# A minibinder interface on an archaeal dephospho-CoA kinase

The target is the GTP-dependent dephospho-CoA kinase of Ignisphaera aggregans, an enzyme of coenzyme A biosynthesis. Its binding site comprises an exposed strand, the loops at either end and neighbouring helices.

Target sequence: MSITIYEMPPIFREALSKPYLYFPHGTLLLTGPREAVAYVLRSLYYTELYNMVVVGDYVCETFVRYIGIPRLCIVDGKTLRHLGTDFVREFKRKFEHVEICKNPPGYISKACQESIYRCFKEGVKSLILVYGEEDLLALASLITIPHGYVVYGIPSLGVAVSDVPSLKICVTNIFSHFKPIQTNGISGVDSY

Starting 64-residue minibinder: MSLSISKERRDGLIVWTFRKASGSVVVAVAREDDSPDEIDAIFRRGSEELIRDAREELARQRRR

In silico complex, binder last:
């Protein structure tokens, strides 16, 4: 059985690491102490939680602890597991629907993109558990959902909030340069 | 190239908004009771990439 994954061209690596510089119409970067940033995020977006996709263990934990439960959280679980088995169980319980998808490092898998679409369309609070890495799934979310916001971490700097309608043309163009690959399985991901 | 900075205080926080005319926005948040050095570090960290980008653009314009 073959599956489709999409390989990121190396030329986009820097641009996608600093979206607040390279996507000037629609991305807000917040930086500061975690609880202070969370307070500002809550002030700005608490009426929009139902329209938010939040990507990354740390950012999802920030939302669940300090802001509220968004429409969709996408996590790989690596950071959350350091908080203990009981915390992970209670974290999962806050979502009405849970899916698993596999996403190799440096790729967007079609299976994960389809999970994002389903979870957002169904309209219940959902969690996607990613086997592999979830960082490019912020881009996958921007491409896939029809409206709302995608929230994700910028390592060592802060939290970015990207407005989907504002960025749709740009992110669709970037994704058109990703190389589709058919594969039977990839080393470095637990299973397909 | 233009960069605007606004500052507000609310609920024990200091909030700076850095905006480029191109549309980039960074919001830096500090607590009012942090030390002056910590507050300066947050301001600098939040604005650094926009300031670096502006310096690089200016340097490129000065080259022929």
């Amino acid at each position: 059985m073959s599956i489709t994954i999409y390989e990121m061209p190396p030329i986009f690596r820097e641009a996608l690491s600093k979206p607040y510089l390279y996507f000037p119409h629609g991305t807000l970067l917040l930086t500061g102490p975690r609880e202070a940033v969370a307070y500002v995020l809550r002030s700005l977006y608490y009426t929009e939680l139902y329209n938010m996709v939040v990507v990354g263990d740390y950012v999802c934990e920030t939302f669940v602890r300090y802001i509220g439960i968004p429409r969709l959280c996408i996590v790989d679980g690596k950071t959350l597991r350091h908080l203990g088995t009981d915390f992970v169980r209670e974290f999962k319980r806050k979502f009405e629907h849970v899916e698993i998808c596999k996403n190799p490092p440096g790729y967007i898998s079609k299976a994960c993109q389809e999970s994002i679409y389903r979870c957002f369309k169904e309209g219940v609070k959902s969690l996607i558990l990613v086997y592999g890495e979830e960082d490019l799934l912020a881009l996958a979310s921007l491409i896939t959902i029809p409206h709302g916001y995608v929230v994700y971490g910028i390592p060592s700097l802060g939290v970015a909030v990207s407005d989907v309608p504002s960025l749709k043309i740009c992110v669709t163009n970037i994704f058109s340069h990703f190389k589709p690959i058919q594969t039977n399985g990839i080393s470095g991901v637990d299973s397909y | 190239m233009s960069l605007s900075i606004s500052k507000e205080r609310r609920d024990g926080l200091i909030v700076w908004t850095f905006r480029k005319a191109s549309g980039s926005v960074v919001v830096a948040v500090a607590r009012e009771d942090d030390s002056p050095d910590e507050i300066d570090a947050i301001f600098r960290r939040g604005s650094e990439e926009l300031i670096r980008d502006a310096r690089e653009e200016l340097a490129r314009q000065r080259r022929r």

The binder's third strand pairs with the target strand through backbone hydrogen bonds at target Leu29 and Thr31. Its second strand meets target Tyr39, while its helix lies against target Pro33, Leu157 and Tyr20. Every structure and outcome here comes from computational prediction, and none from experiment. Each variant is built on, and compared with, the best design so far.

## The paired strands

The edit p.Val27Ile is expected to make a stronger binder. Binder residue 27, in the third strand, keeps its backbone bonds to target Leu29 and Thr31 and its packing against Leu28, and now also reaches Leu30. Isoleucine retains the β-branching that suits a strand, and its extra carbon probably covers more hydrophobic surface. The edit is carried forward.

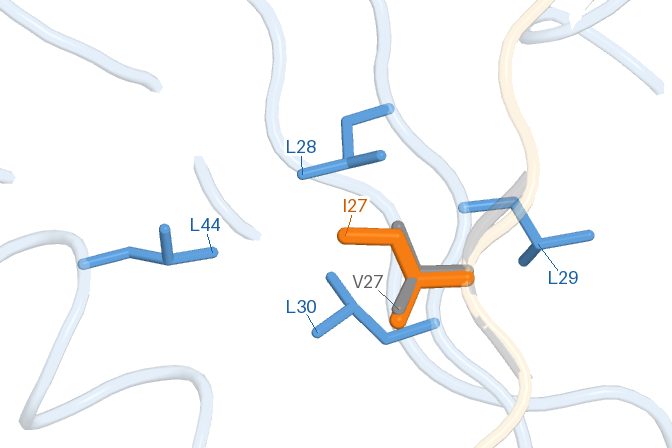
The edit p.Val27Ile beside target Leu28, Leu29, Leu30 and Leu44, with the old side chain gray, the new one orange and target residues blue. Only one of the repeated predictions is pictured each time, with dashes for its possible hydrogen bonds; only those that persist from model to model count as bonds in the text.

With p.Ser22His, predicted binding is essentially unchanged. The serine, in a binder loop, only grazes target Pro24 and His25, whereas histidine makes a backbone hydrogen bond to His25. Binder Arg31 also gains a salt bridge to target Glu35. These polar contacts may merely replace interactions with water, and the edit is not kept.

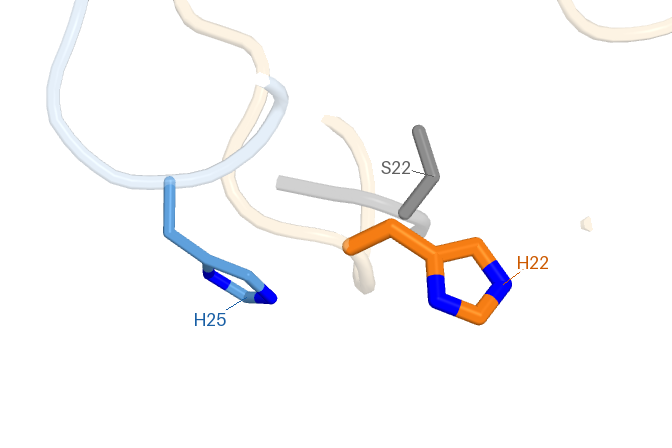
The edit p.Ser22His beside target His25.

The variant p.Gly23Leu is expected to be a much weaker binder. Glycine at the start of the binder's third strand lies just against target Pro24 and His25; with leucine, no reliable complex is predicted. The position may need glycine's small size or its backbone freedom.

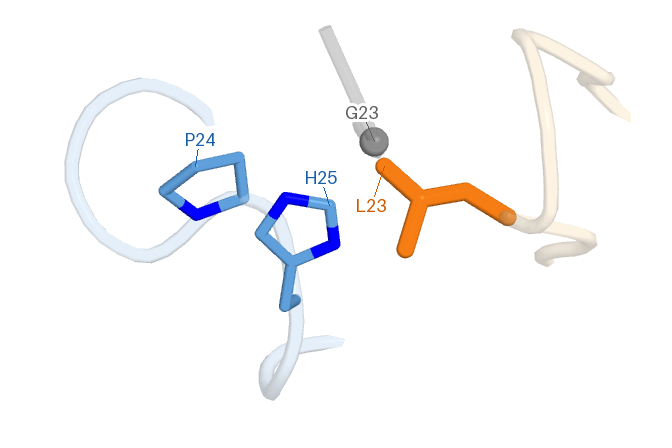
The edit p.Gly23Leu near target Pro24 and His25, with the variant laid onto the earlier design's pose.

Combining p.Ile27Ser with p.Leu50Trp gives a weaker predicted binder. Ser27 hydrogen-bonds to target Thr31 but loses the packing on Leu28 and Leu30 and the backbone pairing with Leu29, and the binder sits differently. Residue 50, in the binder helix, has no persistent target contact in either form. Lost hydrophobic packing is a plausible cause, although the tryptophan could disturb the binder's own fold.

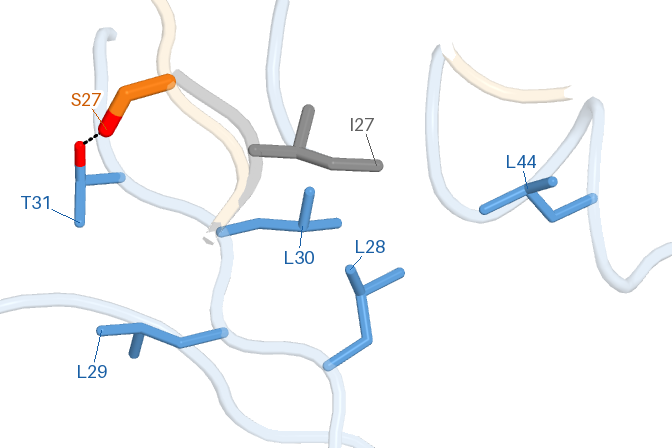
The edit p.Ile27Ser beside target Leu28, Leu29, Leu30, Thr31 and Leu44.

After p.Ala28His, a far weaker binder is expected. The alanine, also in the binder's third strand, only brushes target Thr31, yet histidine leaves the complex without a dependable pose. Slight contact evidently need not mean spare room.

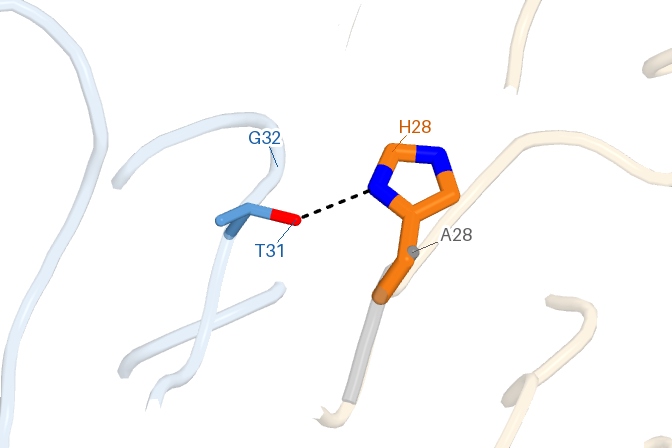
The edit p.Ala28His beside target Thr31 and Gly32.

## The helices on both sides of the interface

The variant p.Leu13Tyr is expected to be a stronger binder. In the binder's second strand, leucine packs on target Tyr39, while tyrosine spans both Tyr39 and Ala36. Elsewhere, binder Ile27, Val29 and Glu56 gain contact with target Val40, Val37 and Leu21, respectively. The broad ring seems to seat the binder's sheet more fully against the target helix, and it is retained.

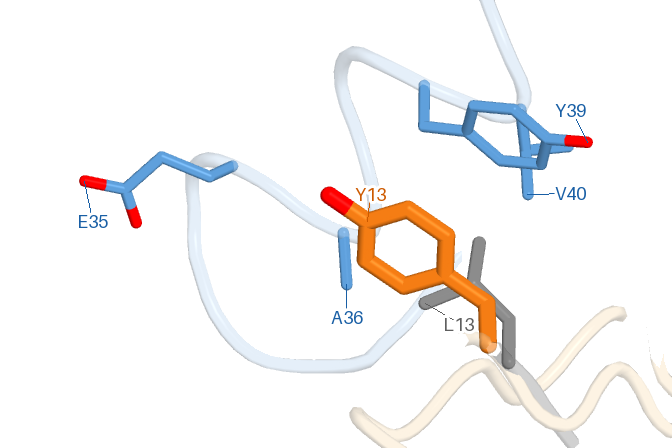
The edit p.Leu13Tyr beside target Glu35, Ala36, Tyr39 and Val40.

Together, p.Glu32Ala, p.Glu56Ala and p.Leu58Glu yield a stronger predicted binder. Binder loop residue 32 and helix residue 58 make no lasting target contact before or after, and helix residue 56 loses its packing on target Leu21. Hydrogen bonds from binder Arg45 to target Thr31 and from binder Arg60 to the Leu21 backbone also disappear. The contacts do not explain the gain, and no single edit can be credited. All three are carried forward.

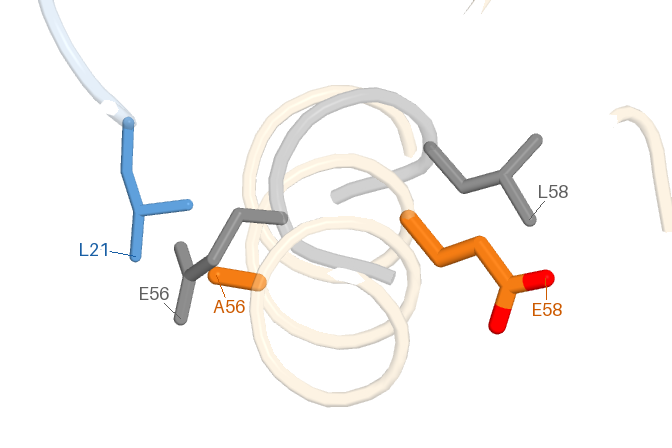
The edits p.Glu56Ala and p.Leu58Glu, with target Leu21.

The helix edits p.Arg44Gln and p.Asp53Asn leave expected binding about level. Binder residue 44 stays out of steady contact, while residue 53 trades packing on target Leu21 for a hydrogen bond to the Tyr20 backbone. Unlike aspartate, asparagine can donate such a bond from its side chain. Binder Arg45, Glu49 and Arg60 add contacts, and binder Arg52 no longer sits close to the like-charged target Lys18, but no net benefit follows. The pair is set aside.

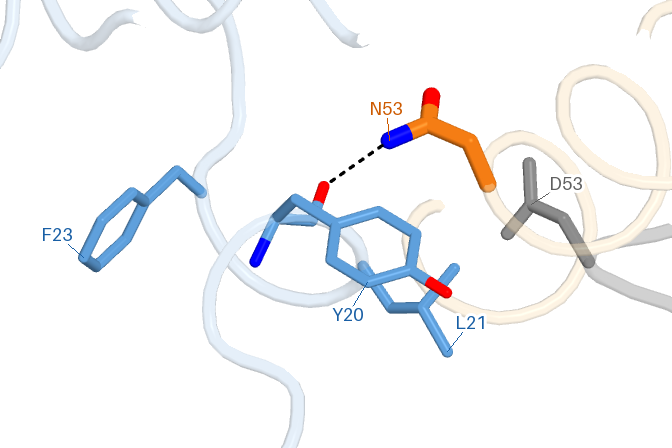
The edit p.Asp53Asn beside target Tyr20, Leu21 and Phe23.

Pairing p.Val15Ile with p.Asp53Asn is expected to give a stronger binder. In the binder's second strand, Val15 scarcely reaches target Val40, whereas isoleucine packs against it. Asn53 again bonds to the target Tyr20 backbone. Binder Arg45, Glu49 and Ala56 gain packing on target Thr31, Leu29 and Leu21, respectively, although binder Ser22 loses a bond to His25 and Glu49 leaves Tyr20. The previous variant hints that Ile15 matters more, but neither edit is tested alone. Both enter the best design so far.

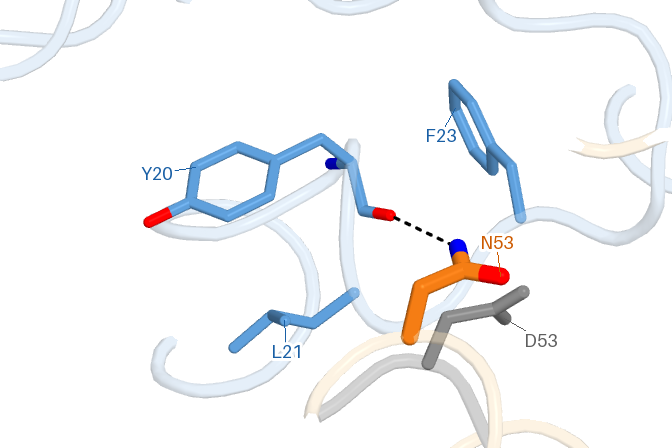
The edit p.Asp53Asn near target Tyr20, Leu21 and Phe23, with the old binder laid onto the new pose.

## The rim of the site

A weaker binder is expected from p.Ser24Lys with p.Arg52Ala. Binder Ser24, in the third strand, has by now no stable target contact; lysine bonds to the target Phe23 backbone and packs on Pro24. In the binder helix, alanine gives up most of Arg52's packing on target Leu21, and Asn53 exchanges its Tyr20 bond for contact with Leu21. These losses may outweigh the lysine's contacts, though the edits cannot be separated.

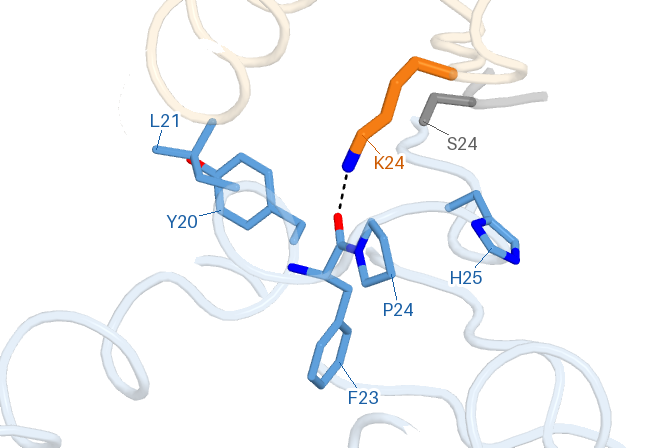
The edit p.Ser24Lys beside target Tyr20, Leu21, Phe23, Pro24 and His25.

The edit p.Arg64Gln makes no appreciable difference to predicted binding. Neither side chain at the binder's C-terminus holds a target contact, so the charge there appears unimportant. Arginine stays.

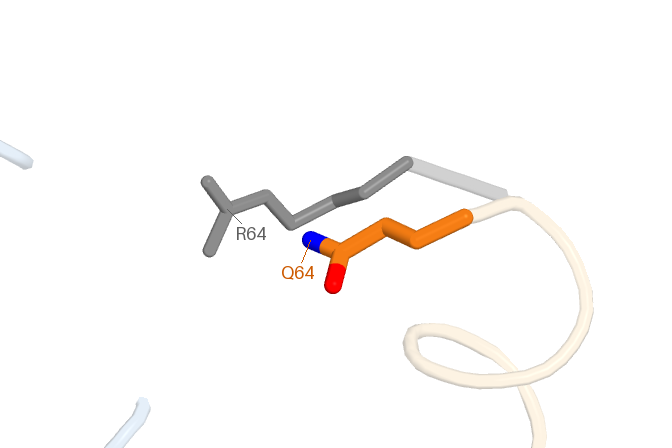
The edit p.Arg64Gln, with no target residue close enough to be drawn.

## The binder's sheet and adjoining helix

With p.Ile15Ala, the design is expected to be a weaker binder. Alanine no longer reaches target Val40, binder Arg10 loses its hydrogen bond to target Ser43, and binder Arg45 loses its packing on Thr31. This single edit supports the inference that position 15 needs enough hydrophobic bulk to meet the target helix.

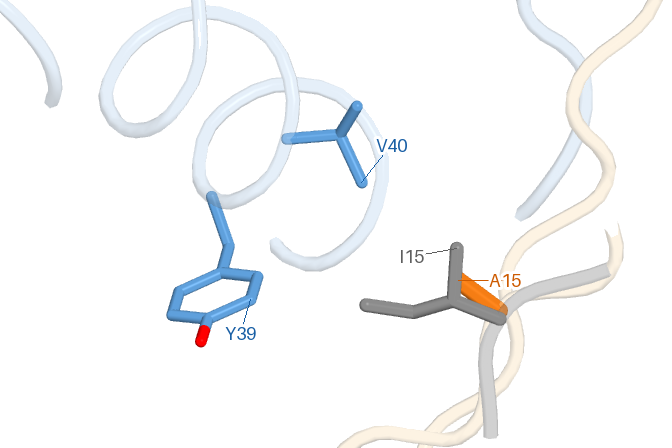
The edit p.Ile15Ala beside target Tyr39 and Val40.

The variant p.Ala28Tyr is expected to be a much weaker binder. Tyrosine packs on target Thr31, which alanine hardly touches, and binder Ile27 regains contact with Leu30, which had lapsed. However, binder Arg45 comes away from target Thr31 and Leu157, and binder Glu49 from Leu29. As with histidine, a ring seems too bulky here, perhaps wedging the binder helix off the target.

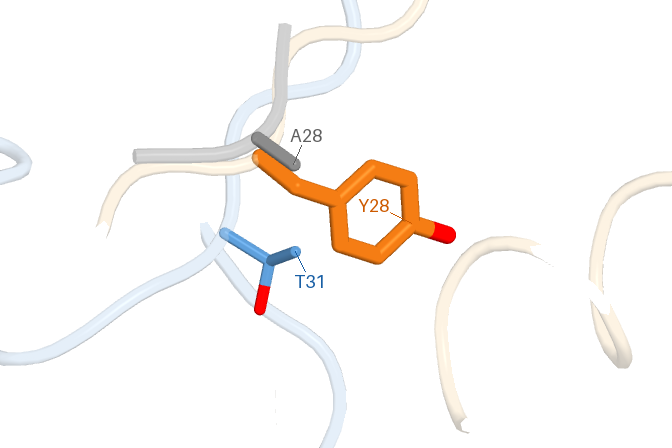
The edit p.Ala28Tyr beside target Thr31.

Predicted binding falls sharply with p.Tyr13Asp. The binder's packing on target Ala36 and Tyr39 from this position vanishes, and the pose changes. A short, charged side chain is probably a poor match for a surface that leucine covers and tyrosine covers more fully.

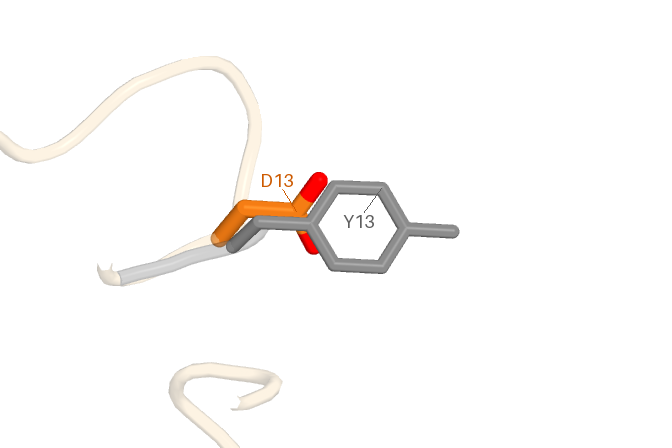
The edit p.Tyr13Asp, with the old binder laid onto the new pose and no target residue close enough to be drawn.

From p.Ile42Ser, a weaker binder is expected. Isoleucine in the binder helix rests on target Pro33, while serine makes no steady contact, and binder Val29 also loses target Val37. The nonpolar proline ring apparently favors a larger, hydrophobic partner.

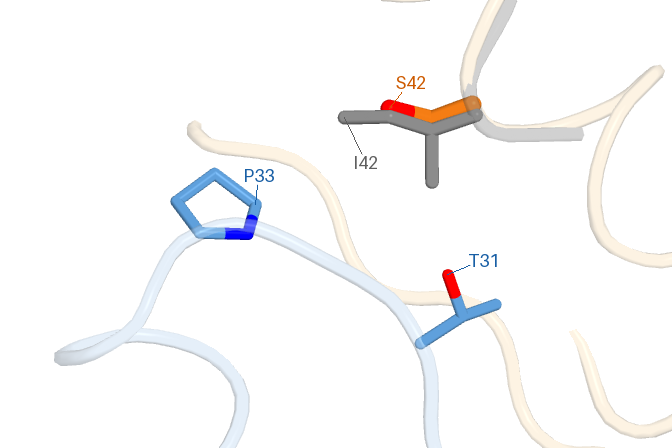
The edit p.Ile42Ser beside target Thr31 and Pro33.

The combination of p.Ile27Phe, p.Glu49Leu and p.Arg52Gln is expected to be a weaker binder. Phe27 keeps the strand pairing and adds target Leu30 and Leu44 to its contacts with Leu28 and Val40. In the binder helix, Leu49 keeps target Leu157 but swaps Leu29 for Thr31, and Gln52 only skims Leu21. Binder Arg10, Val29 and Asn53 lose their contacts with target Ser43, Val37 and Tyr20, respectively. Extra packing at one position thus accompanies losses elsewhere, and no edit can be singled out.

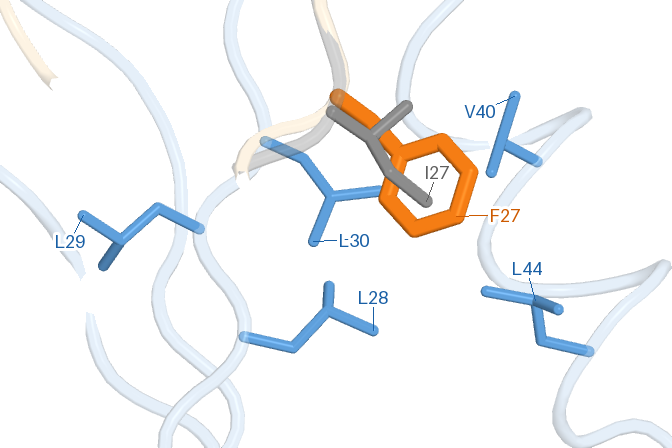
The edit p.Ile27Phe beside target Leu28, Leu29, Leu30, Val40 and Leu44.

## What the target asks of a binder

The best design overall carries p.Leu13Tyr, p.Val15Ile, p.Val27Ile, p.Glu32Ala, p.Asp53Asn, p.Glu56Ala and p.Leu58Glu. Its interface is predicted with confidence, and it is expected to be a much stronger binder than the starting design.

Its sequence: MSLSISKERRDGYIIWTFRKASGSVVIAVARADDSPDEIDAIFRRGSEELIRNARAEEARQRRR

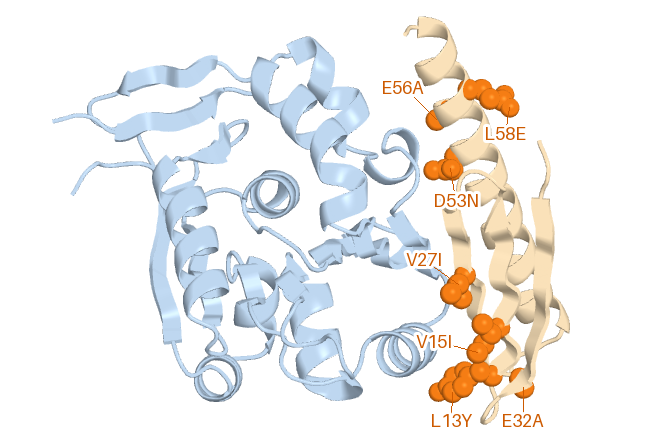
The whole final complex, with the target pale blue, the binder pale orange and side chains that differ from the start as orange spheres.

The predictions favor a binder strand paired with target Leu29 and Thr31 through binder Val25, Ile27 and Val29, with well-fitted hydrophobic side chains around it. On the binder, these are isoleucine at 27 against target Leu28 and Val40, tyrosine at 13 over Ala36 and Tyr39, isoleucine at 15 on Val40, and isoleucine at 42 on Pro33.

At the edges of the modelled interface, binder Arg10 and Asp11 hydrogen-bond to target Tyr39. The long side chains of binder Arg45, Glu49 and Arg52 cover target Thr31, Leu29, Leu157 and Leu21, while binder Asn53 and Arg60 bond to the backbone from target Tyr20 to Phe23. None of these binder residues is tested in isolation.

The predictions favor keeping binder Gly23 and Ala28 small, and disfavor small or polar replacements at 13, 15, 42 and probably 27. They give little reason to add a local contact at the expense of packing across the rest of the site.